The surface this nanobody covered was mostly helical, running from small polar side chains through a leucine-rich stretch to a patch of methionine, valine and phenylalanine, with strand residues near the N-terminus along one edge. It belonged to a Phage-Barnase-EndoU-ColicinE5/D-RelE like nuclease 2 domain-containing protein from Candidatus Roizmanbacteria. Every structure and binding effect described here came from computation, not experiment.

Target sequence: MSHQTFKSRSDVPIRLTSERLAHILENHQEMMSYVFELEVIIRDPDYIIEGKQQERISLREYKNYYLVVIYKEDQNTKDGFIITAFKTTNIQYYSRKNILWKKI

Starting nanobody: QVQLQESGGGLVQPGGSLRLSCIASGRTFSNSTLGWFRQVPGKERTFVSGITVSTGYTYYVNSVKGRFTISRDRAKNTVYLQMNSLKPEDTAVYYCAATYPGQGEEYWGQGTQVTVSS

Here is the predicted structure of the unmutated complex.
């Protein structure tokens, strides 16, 4: 079994499979520079936003961009997984979503 | 500063094999993630395969699974891409890229040409 696991803010282990990482890099090649940041985005985001179909969107704000991880988690089963990740400058789109959590 | 150098490209017939190498100087690969990318002229570079060098954890796009194998030799500070069952659509310039923990920076080689043609 090939996967990495990162703890979410809720202490839920979030799996990043080799298939998901390949998907991220195939579709969001800029994330090659940020492979090691995926863990901190999950563990220590600046925002968590409600996504579609119970997805969670973790964002970390950098000087002129956001790094975004979309994932699911279930606190009852203590299981979660990363769906995708990307870099964006389109902060206005995300600022209009329901904020589930924001760092003080 | 890290410099990456690819080698092993060339001209092969369909069904043939090549082994690409990526060697780092200035910094060891030991704590890096390394990816192979390829680019056809006029198109964006696309991801092919990667390895987390410390663990040996590998990942591949679907179009190369079963044909390409990424591997490492930490003693030689080298990562390889073994390419088997090559097809004309594999024709591209192949680049290695490495990223390290922190900073969000990446380092690229200059590329090696792979041509698959009758």
């Amino acid at each position: 079994m090939s996967h990495q696991t990162f703890k979410s803010r809720s202490d839920v282990p979030i799996r990043l499979t080799s298939e998901r990482l390949a998907h991220i890099l195939e579709n969001h090649q800029e994330m090659m520079s940020y492979v090691f940041e995926l863990e901190v985005i999950i563990r220590d985001p600046d925002y968590i936003i409600e996504g579609k179909q119970q997805e969670r969107i973790s964002l970390r704000e950098y000087k002129n961009y956001y790094l975004v991880v979309i994932y699911k988690e279930d606190q009852n089963t203590k299981d979660g997984f990363i769906i995708t990740a990307f870099k964006t400058t389109n902060i206005q789109y995300y600022s209009r979503k329901n904020i589930l959590w924001k760092k003080i | 500063q890290v410099q990456l150098q690819e080698s092993g490209g060339g001209l092969v017939q369909p069904g043939g094999s090549l082994r690409l190498s990526c060697i780092a100087s200035g910094r060891t690969f030991s704590n890096s993630t390394l990816g192979w990318f390829r680019q056809v002229p006029g198109k964006e570079r696309t991801f092919v395969s990667g390895i987390t060098v410390s663990t040996g954890y590998t990942y591949y796009v679907n179009s190369v699974k079963g044909r390409f194998t990424i591997s490492r030799d930490r003693a030689k500070n080298t990562v390889y891409l073994q390419m088997n069952s090559l097809k004309p659509e594999d024709t591209a310039v192949y680049y290695c890229a490495a990223t390290y923990p922190g900073q969000g920076e990446e380092y690229w080689g200059q590329g090696t040409q792979v041509t698959v043609s009758s």

Residues are numbered sequentially along each chain, without an antibody scheme. At the start, the binder's CDR2 lay across the target's N-terminus and the helix from Ser18 to Leu25. CDR1 and CDR3 met the target between Met32 and Phe36, and framework residues covered the ground in between. Each trial edited the best design so far and was compared with it.

The first trial, Ser32Tyr+Thr33Lys in CDR1, was predicted to diminish binding greatly. The binder's Thr33 had rested against the target's Val35 and Phe36, with Ser32 just grazing Phe36. The variant could not be placed reliably on the target. A long, charged lysine seemed ill suited to that greasy patch, but the tyrosine could also have been responsible.

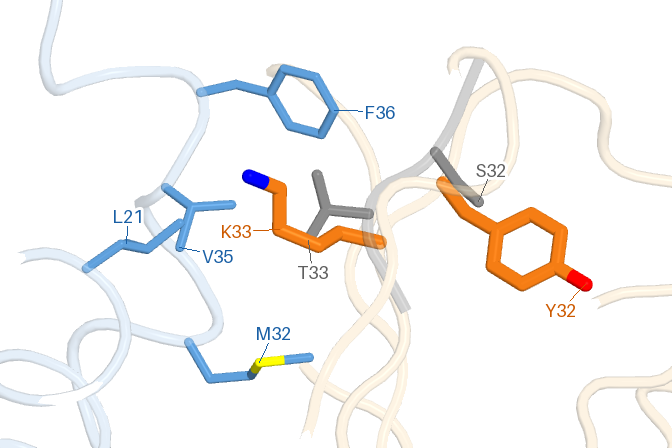
Ser32Tyr+Thr33Lys near the target's Leu21, Met32, Val35 and Phe36, with old side chains in gray, new ones in orange and target residues in blue. Throughout, dashed lines are the polar contacts of just the one model drawn; the description keeps to bonds found in a majority of the models.

With Tyr59Trp in CDR2, predicted binding was reduced. The tyrosine had lain along the target's Ser18, Leu21, Ala22 and Leu25. No trustworthy binding geometry emerged for tryptophan, so it was only a guess that the larger ring did not fit against this helix.

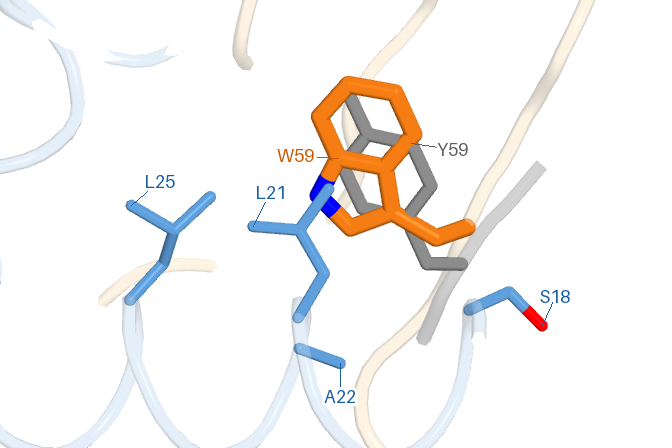
Tyr59Trp beside the target's Ser18, Leu21, Ala22 and Leu25.

Thr33Ala was expected to make a much stronger binder. Alanine still touched the target's Val35 and Phe36, while the binder's Thr52 gained contact with Phe36 and its Gly102 backbone hydrogen-bonded to the target's Glu37. Shedding threonine's branch and hydroxyl may have let the surrounding loops settle closer to the hydrophobic patch. This became the best design so far.

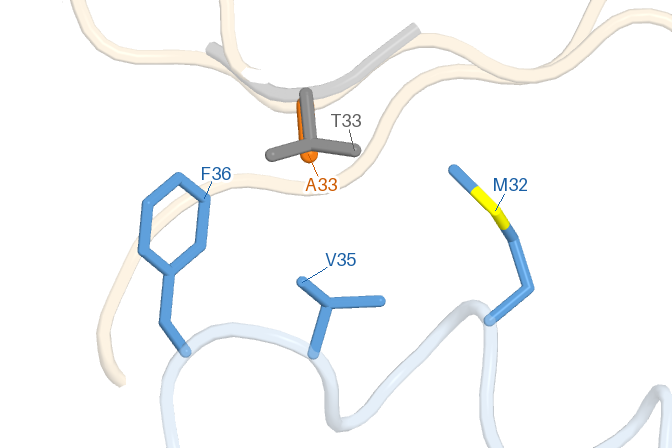
Thr33Ala with the target's Met32, Val35 and Phe36.

Next came Tyr57Phe+Pro101Arg, which was predicted to be beneficial. In CDR2, phenylalanine gave up tyrosine's hydrogen bonds to the target backbone at Leu16 and Ser18, but kept its contacts with Ser2, His3, Gln4 and Ser18 and added Met1 and Leu21. In CDR3, arginine leaned on the target's Phe36 as proline had, though the bond to Glu37 disappeared. Neither edit could be credited alone, and both were carried forward.

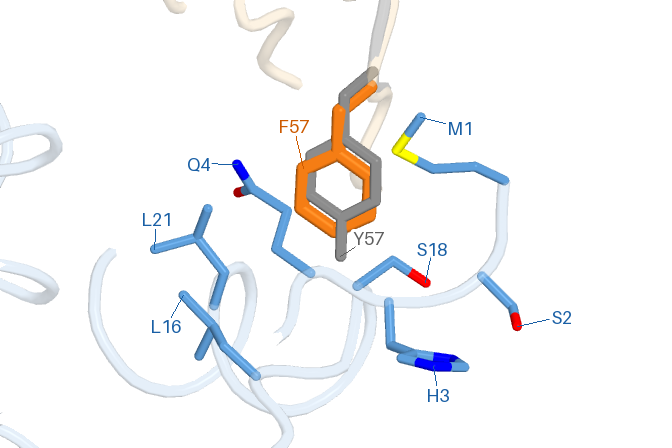
Tyr57Phe among the target's Met1 to Gln4, Leu16, Ser18 and Leu21.

Gly35Met+Phe57Tyr left predicted binding essentially unchanged. Methionine in CDR1 reached the target's Leu25, Met32 and Val35, where glycine had only brushed Met32. Tyrosine restored the hydrogen bonds to the target backbone but lost Met1 and Leu21, and the binder's Ala33 lost Val35. The gains and losses may have cancelled, and the pair was not kept.

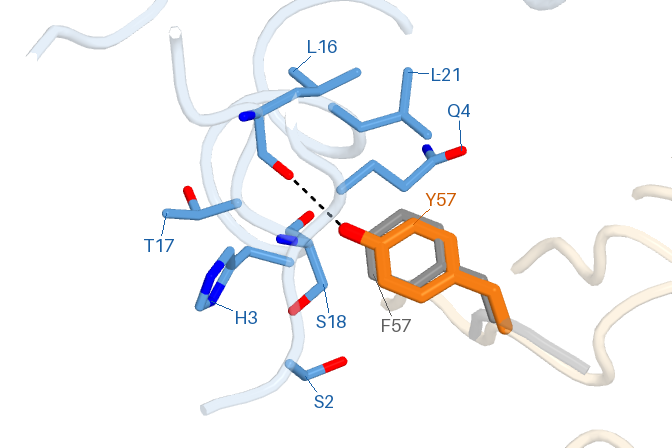
Phe57Tyr near the target's Ser2 to Gln4, Leu16 to Ser18 and Leu21.

The CDR3 pair Ala97Glu+Glu106Tyr was predicted to be neutral. Ala97 had scarcely met the target's Met32, whereas the new glutamate hydrogen-bonded to the target's Ser33. Tyr106 lay against that serine without the hydrogen bond Glu106 had made. In effect the bond had changed hands, which might explain the tie, although several contacts elsewhere shifted too. Neither edit was retained.

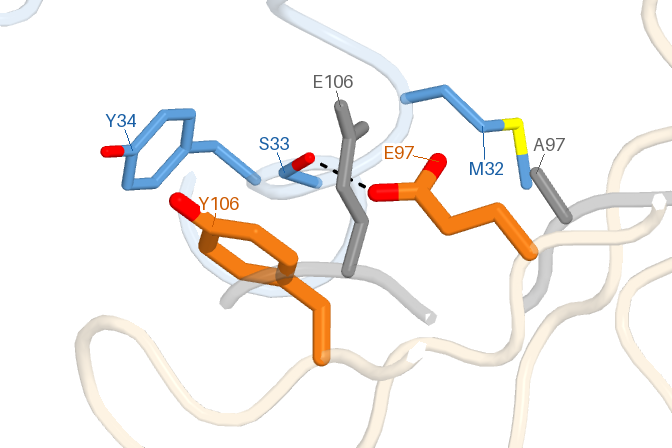
Ala97Glu+Glu106Tyr by the target's Met32, Ser33 and Tyr34.

Ala33Gly was computed to be unfavorable. Alanine's methyl group had sat against the target's Val35 and Phe36, while glycine made only glancing contact with Met32 and Phe36. Smaller was evidently not always better here: the methyl probably filled useful space, and glycine may also have loosened the loop.

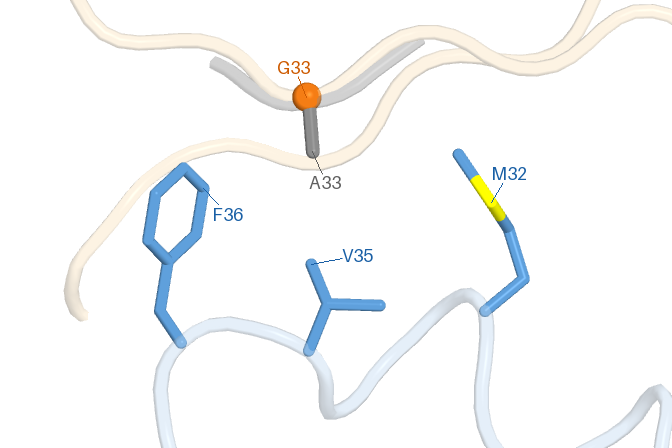
Ala33Gly facing the target's Met32, Val35 and Phe36.

Predicted binding was sharply reduced by Thr99Ala+Glu105Ile in CDR3. Thr99 had touched the target's Met32, Ser33 and Phe36 and hydrogen-bonded to the Ser33 backbone. Alanine lost both that bond and Phe36, while Ile105 reached Met32 in place of glutamate's faint contact with Ser33. Losing threonine's mix of polar and nonpolar contacts was the likelier cause, though the edits were not separated.

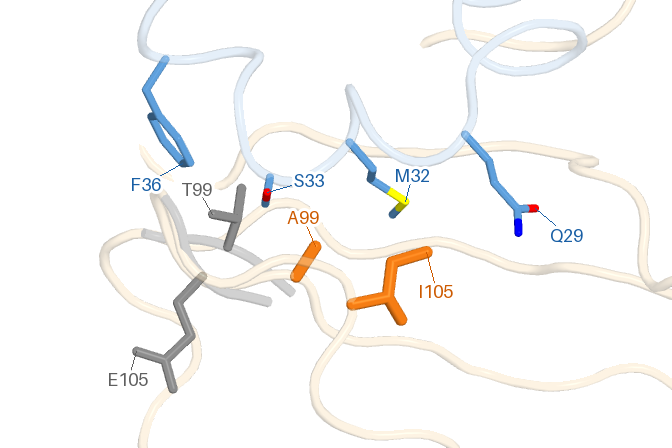
Thr99Ala+Glu105Ile near the target's Gln29, Met32, Ser33 and Phe36.

Thr58Gln in CDR2 made no appreciable difference to predicted binding and was not kept. Both side chains only skimmed the target's Ser18, consistent with a position that contributed little despite its closely engaged neighbors.

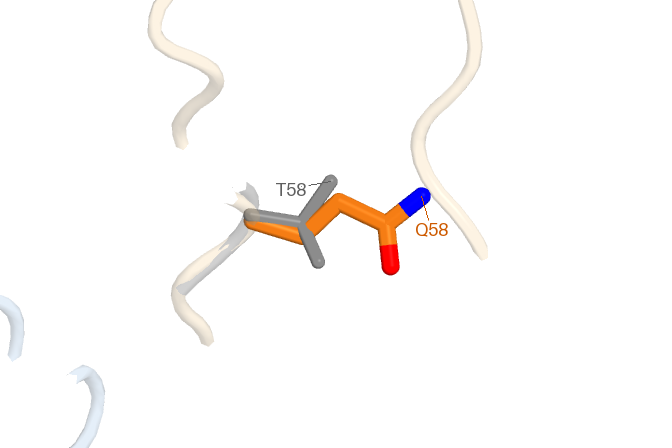
Thr58Gln, with no target residue close enough to be drawn.

Phe57Glu was expected to give a weaker binder. The ring's broad contact with the target's N-terminal residues, Ser18 and Leu21 gave way to a hydrogen bond with Ser18. The binder's Thr58 backbone also bonded to Ser18, and its Lys65 formed a salt bridge with the target's Glu19, but these polar gains apparently could not replace the aromatic surface.

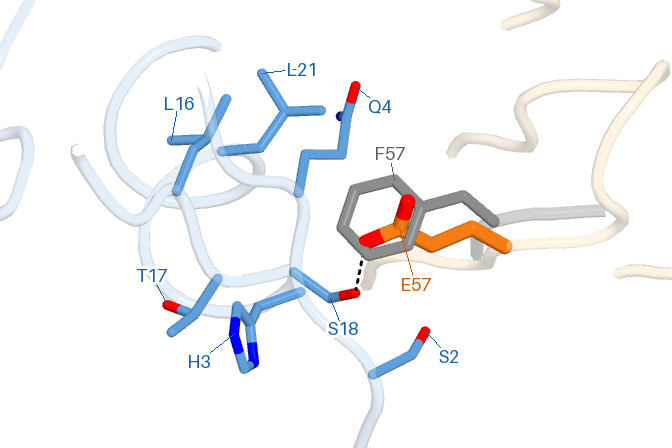
Phe57Glu beside the target's Ser2 to Gln4, Leu16 to Ser18 and Leu21.

Asn31Phe in CDR1 was predicted to be strongly deleterious. The asparagine had been only marginally in touch with the target's Phe36, and the variant yielded no dependable model of the complex. The contacts did not explain so large an effect.

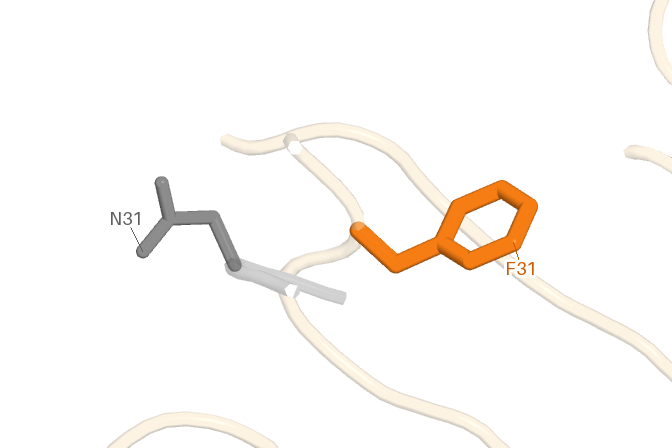
Asn31Phe, with the variant laid onto the earlier design's pose and no target residue close enough to be drawn.

Thr52Ile+Glu106Thr was predicted to boost binding. In CDR2, isoleucine kept threonine's contact with the target's Phe36 while offering a wholly nonpolar side chain. In CDR3, Glu106 had hydrogen-bonded to the target's Ser33. The shorter threonine engaged that serine through both side-chain and backbone hydrogen bonds and also touched Met32. Either change could plausibly have helped, and together they entered the best design so far.

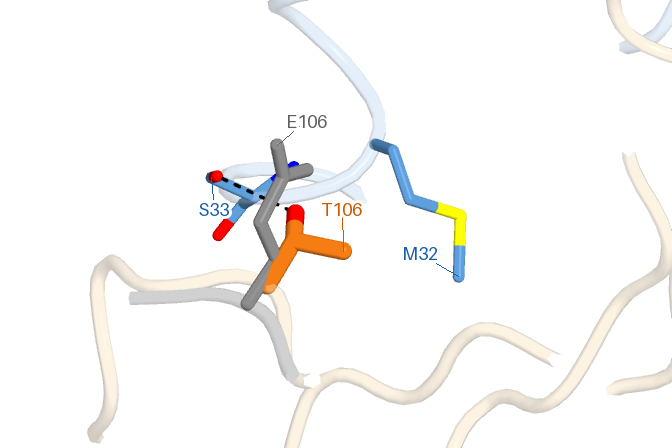
Glu106Thr against the target's Met32 and Ser33.

After Glu105Pro, predicted binding was about the same. Like glutamate, proline stayed at the fringe of the target's Ser33, although the binder's Thr99 lost some contact with that residue. This CDR3 position seemed not to need its charge, but the edit was not carried forward.

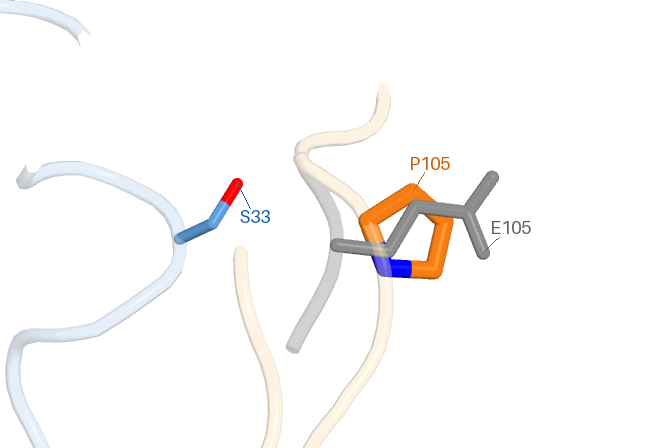
Glu105Pro near the target's Ser33.

Ala33Val+Arg101Ala was computed to be unfavorable. Valine reached the target's Met32 and Val35 as well as the Phe36 that alanine touched, and Ala101 kept contact with Phe36. However, the binder's Ile52 and Thr99 both lost Phe36, and Thr99's hydrogen bond moved from the target's Ser33 backbone to that of Met32. A branched residue at 33 may have crowded its neighbors, as suspected for threonine, though removing arginine could also have mattered.

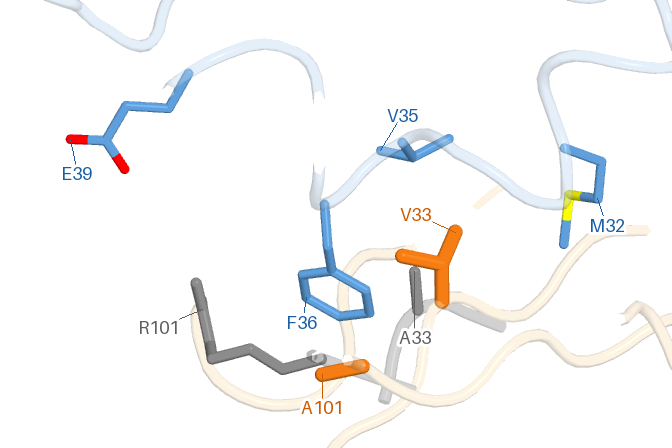
Ala33Val+Arg101Ala around the target's Met32, Val35, Phe36 and Glu39.

Phe57Asp+Arg101Asn was predicted to diminish binding. Where phenylalanine had covered the target's Ser2, His3, Gln4 and Ser18, aspartate hardly reached Gln4. Asn101 still met the target's Phe36, but the binder's Ile52 no longer did. The result echoed glutamate at 57, although the second edit left the cause uncertain.

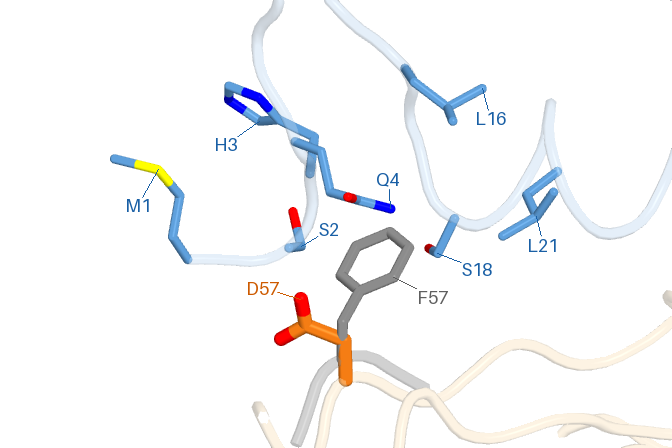
Phe57Asp near the target's Met1 to Gln4, Leu16, Ser18 and Leu21.

With Phe57Tyr+Tyr59Gly, the design was expected to be a weaker binder. Tyr57 kept the ring's contacts, added the target's Leu21 and hydrogen-bonded to the backbone from Leu16 to Ser18. Gly59, however, abandoned the target's Leu21, Ala22 and Leu25 and only grazed Ser18. Since tyrosine at 57 had been tolerated earlier, the missing ring at 59 was the more probable cause.

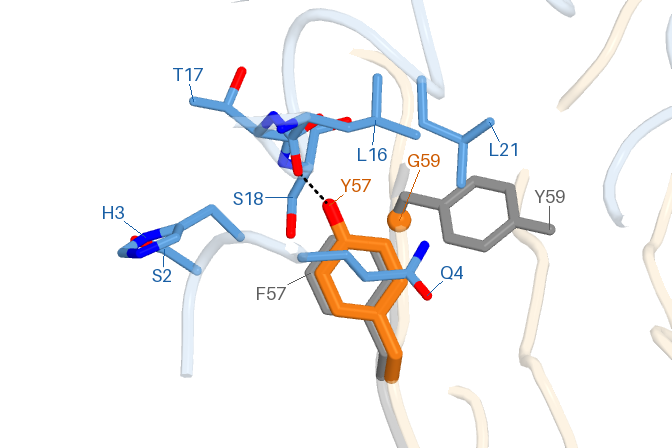
Phe57Tyr+Tyr59Gly with the target's Ser2 to Gln4, Leu16 to Ser18 and Leu21.

For Thr99Phe+Glu105Tyr, predicted binding was greatly reduced. Phe99 touched the target's Met32 and Ser33 but lost Phe36 and the hydrogen bond to the Ser33 backbone, while Tyr105 remained as peripheral as glutamate. The binder's Thr106 also lost Met32 and a backbone hydrogen bond to Ser33. Both a smaller and a larger replacement for Thr99 had now accompanied steep declines, suggesting that its size and hydroxyl mattered, though position 105 changed each time too.

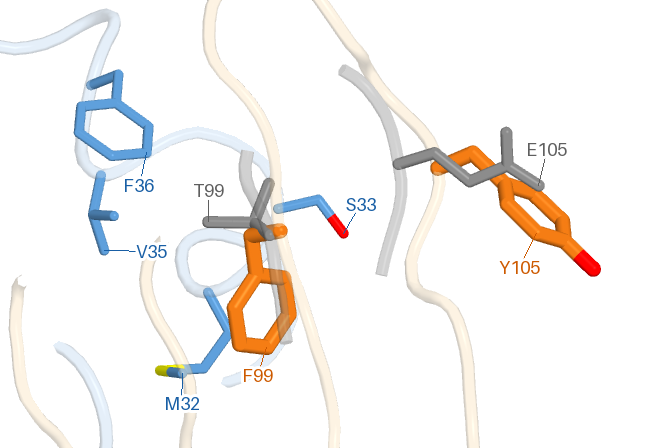
Thr99Phe+Glu105Tyr beside the target's Met32, Ser33, Val35 and Phe36.

The best design overall carried Thr33Ala+Thr52Ile+Tyr57Phe+Pro101Arg+Glu106Thr. It was expected to be a much stronger binder than the starting nanobody, and its interface was modelled with confidence.

Final nanobody: QVQLQESGGGLVQPGGSLRLSCIASGRTFSNSALGWFRQVPGKERTFVSGIIVSTGFTYYVNSVKGRFTISRDRAKNTVYLQMNSLKPEDTAVYYCAATYRGQGETYWGQGTQVTVSS

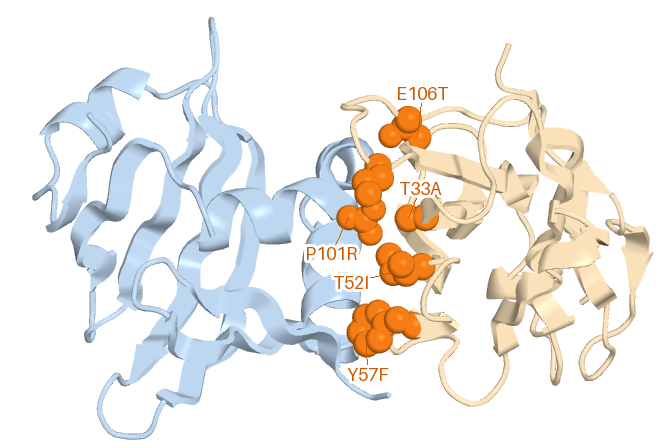
The whole final complex, with the target in pale blue, the binder in pale orange and side chains that differ from the start as orange spheres.

Taken together, the predictions favored a close, largely nonpolar fit around the target's Phe36, supplied by the binder's Ala33, Ile52, Thr99 and Arg101. Alanine at 33 had the clearest support, outperforming both threonine and glycine as a lone edit. At the target's Met32 and Ser33, they favored compact residues able to hydrogen-bond, namely threonine at binder positions 99 and 106, though that evidence came from paired edits.

Across the target's N-terminus and the helix from Ser18 to Leu25, the predictions favored aromatic rings: phenylalanine or tyrosine at binder position 57, and tyrosine at 59. The binder's Phe37, Phe47 and Val61 completed the interface at the target's Met32, Ala22, Leu25 and Glu26, but were never varied. Binder positions 58 and 105 offered little to gain with the residues tried alone. The predictions argued against acidic residues at 57, tryptophan or glycine at 59, replacing Thr99, and adding bulk to CDR1 at positions 31 to 33.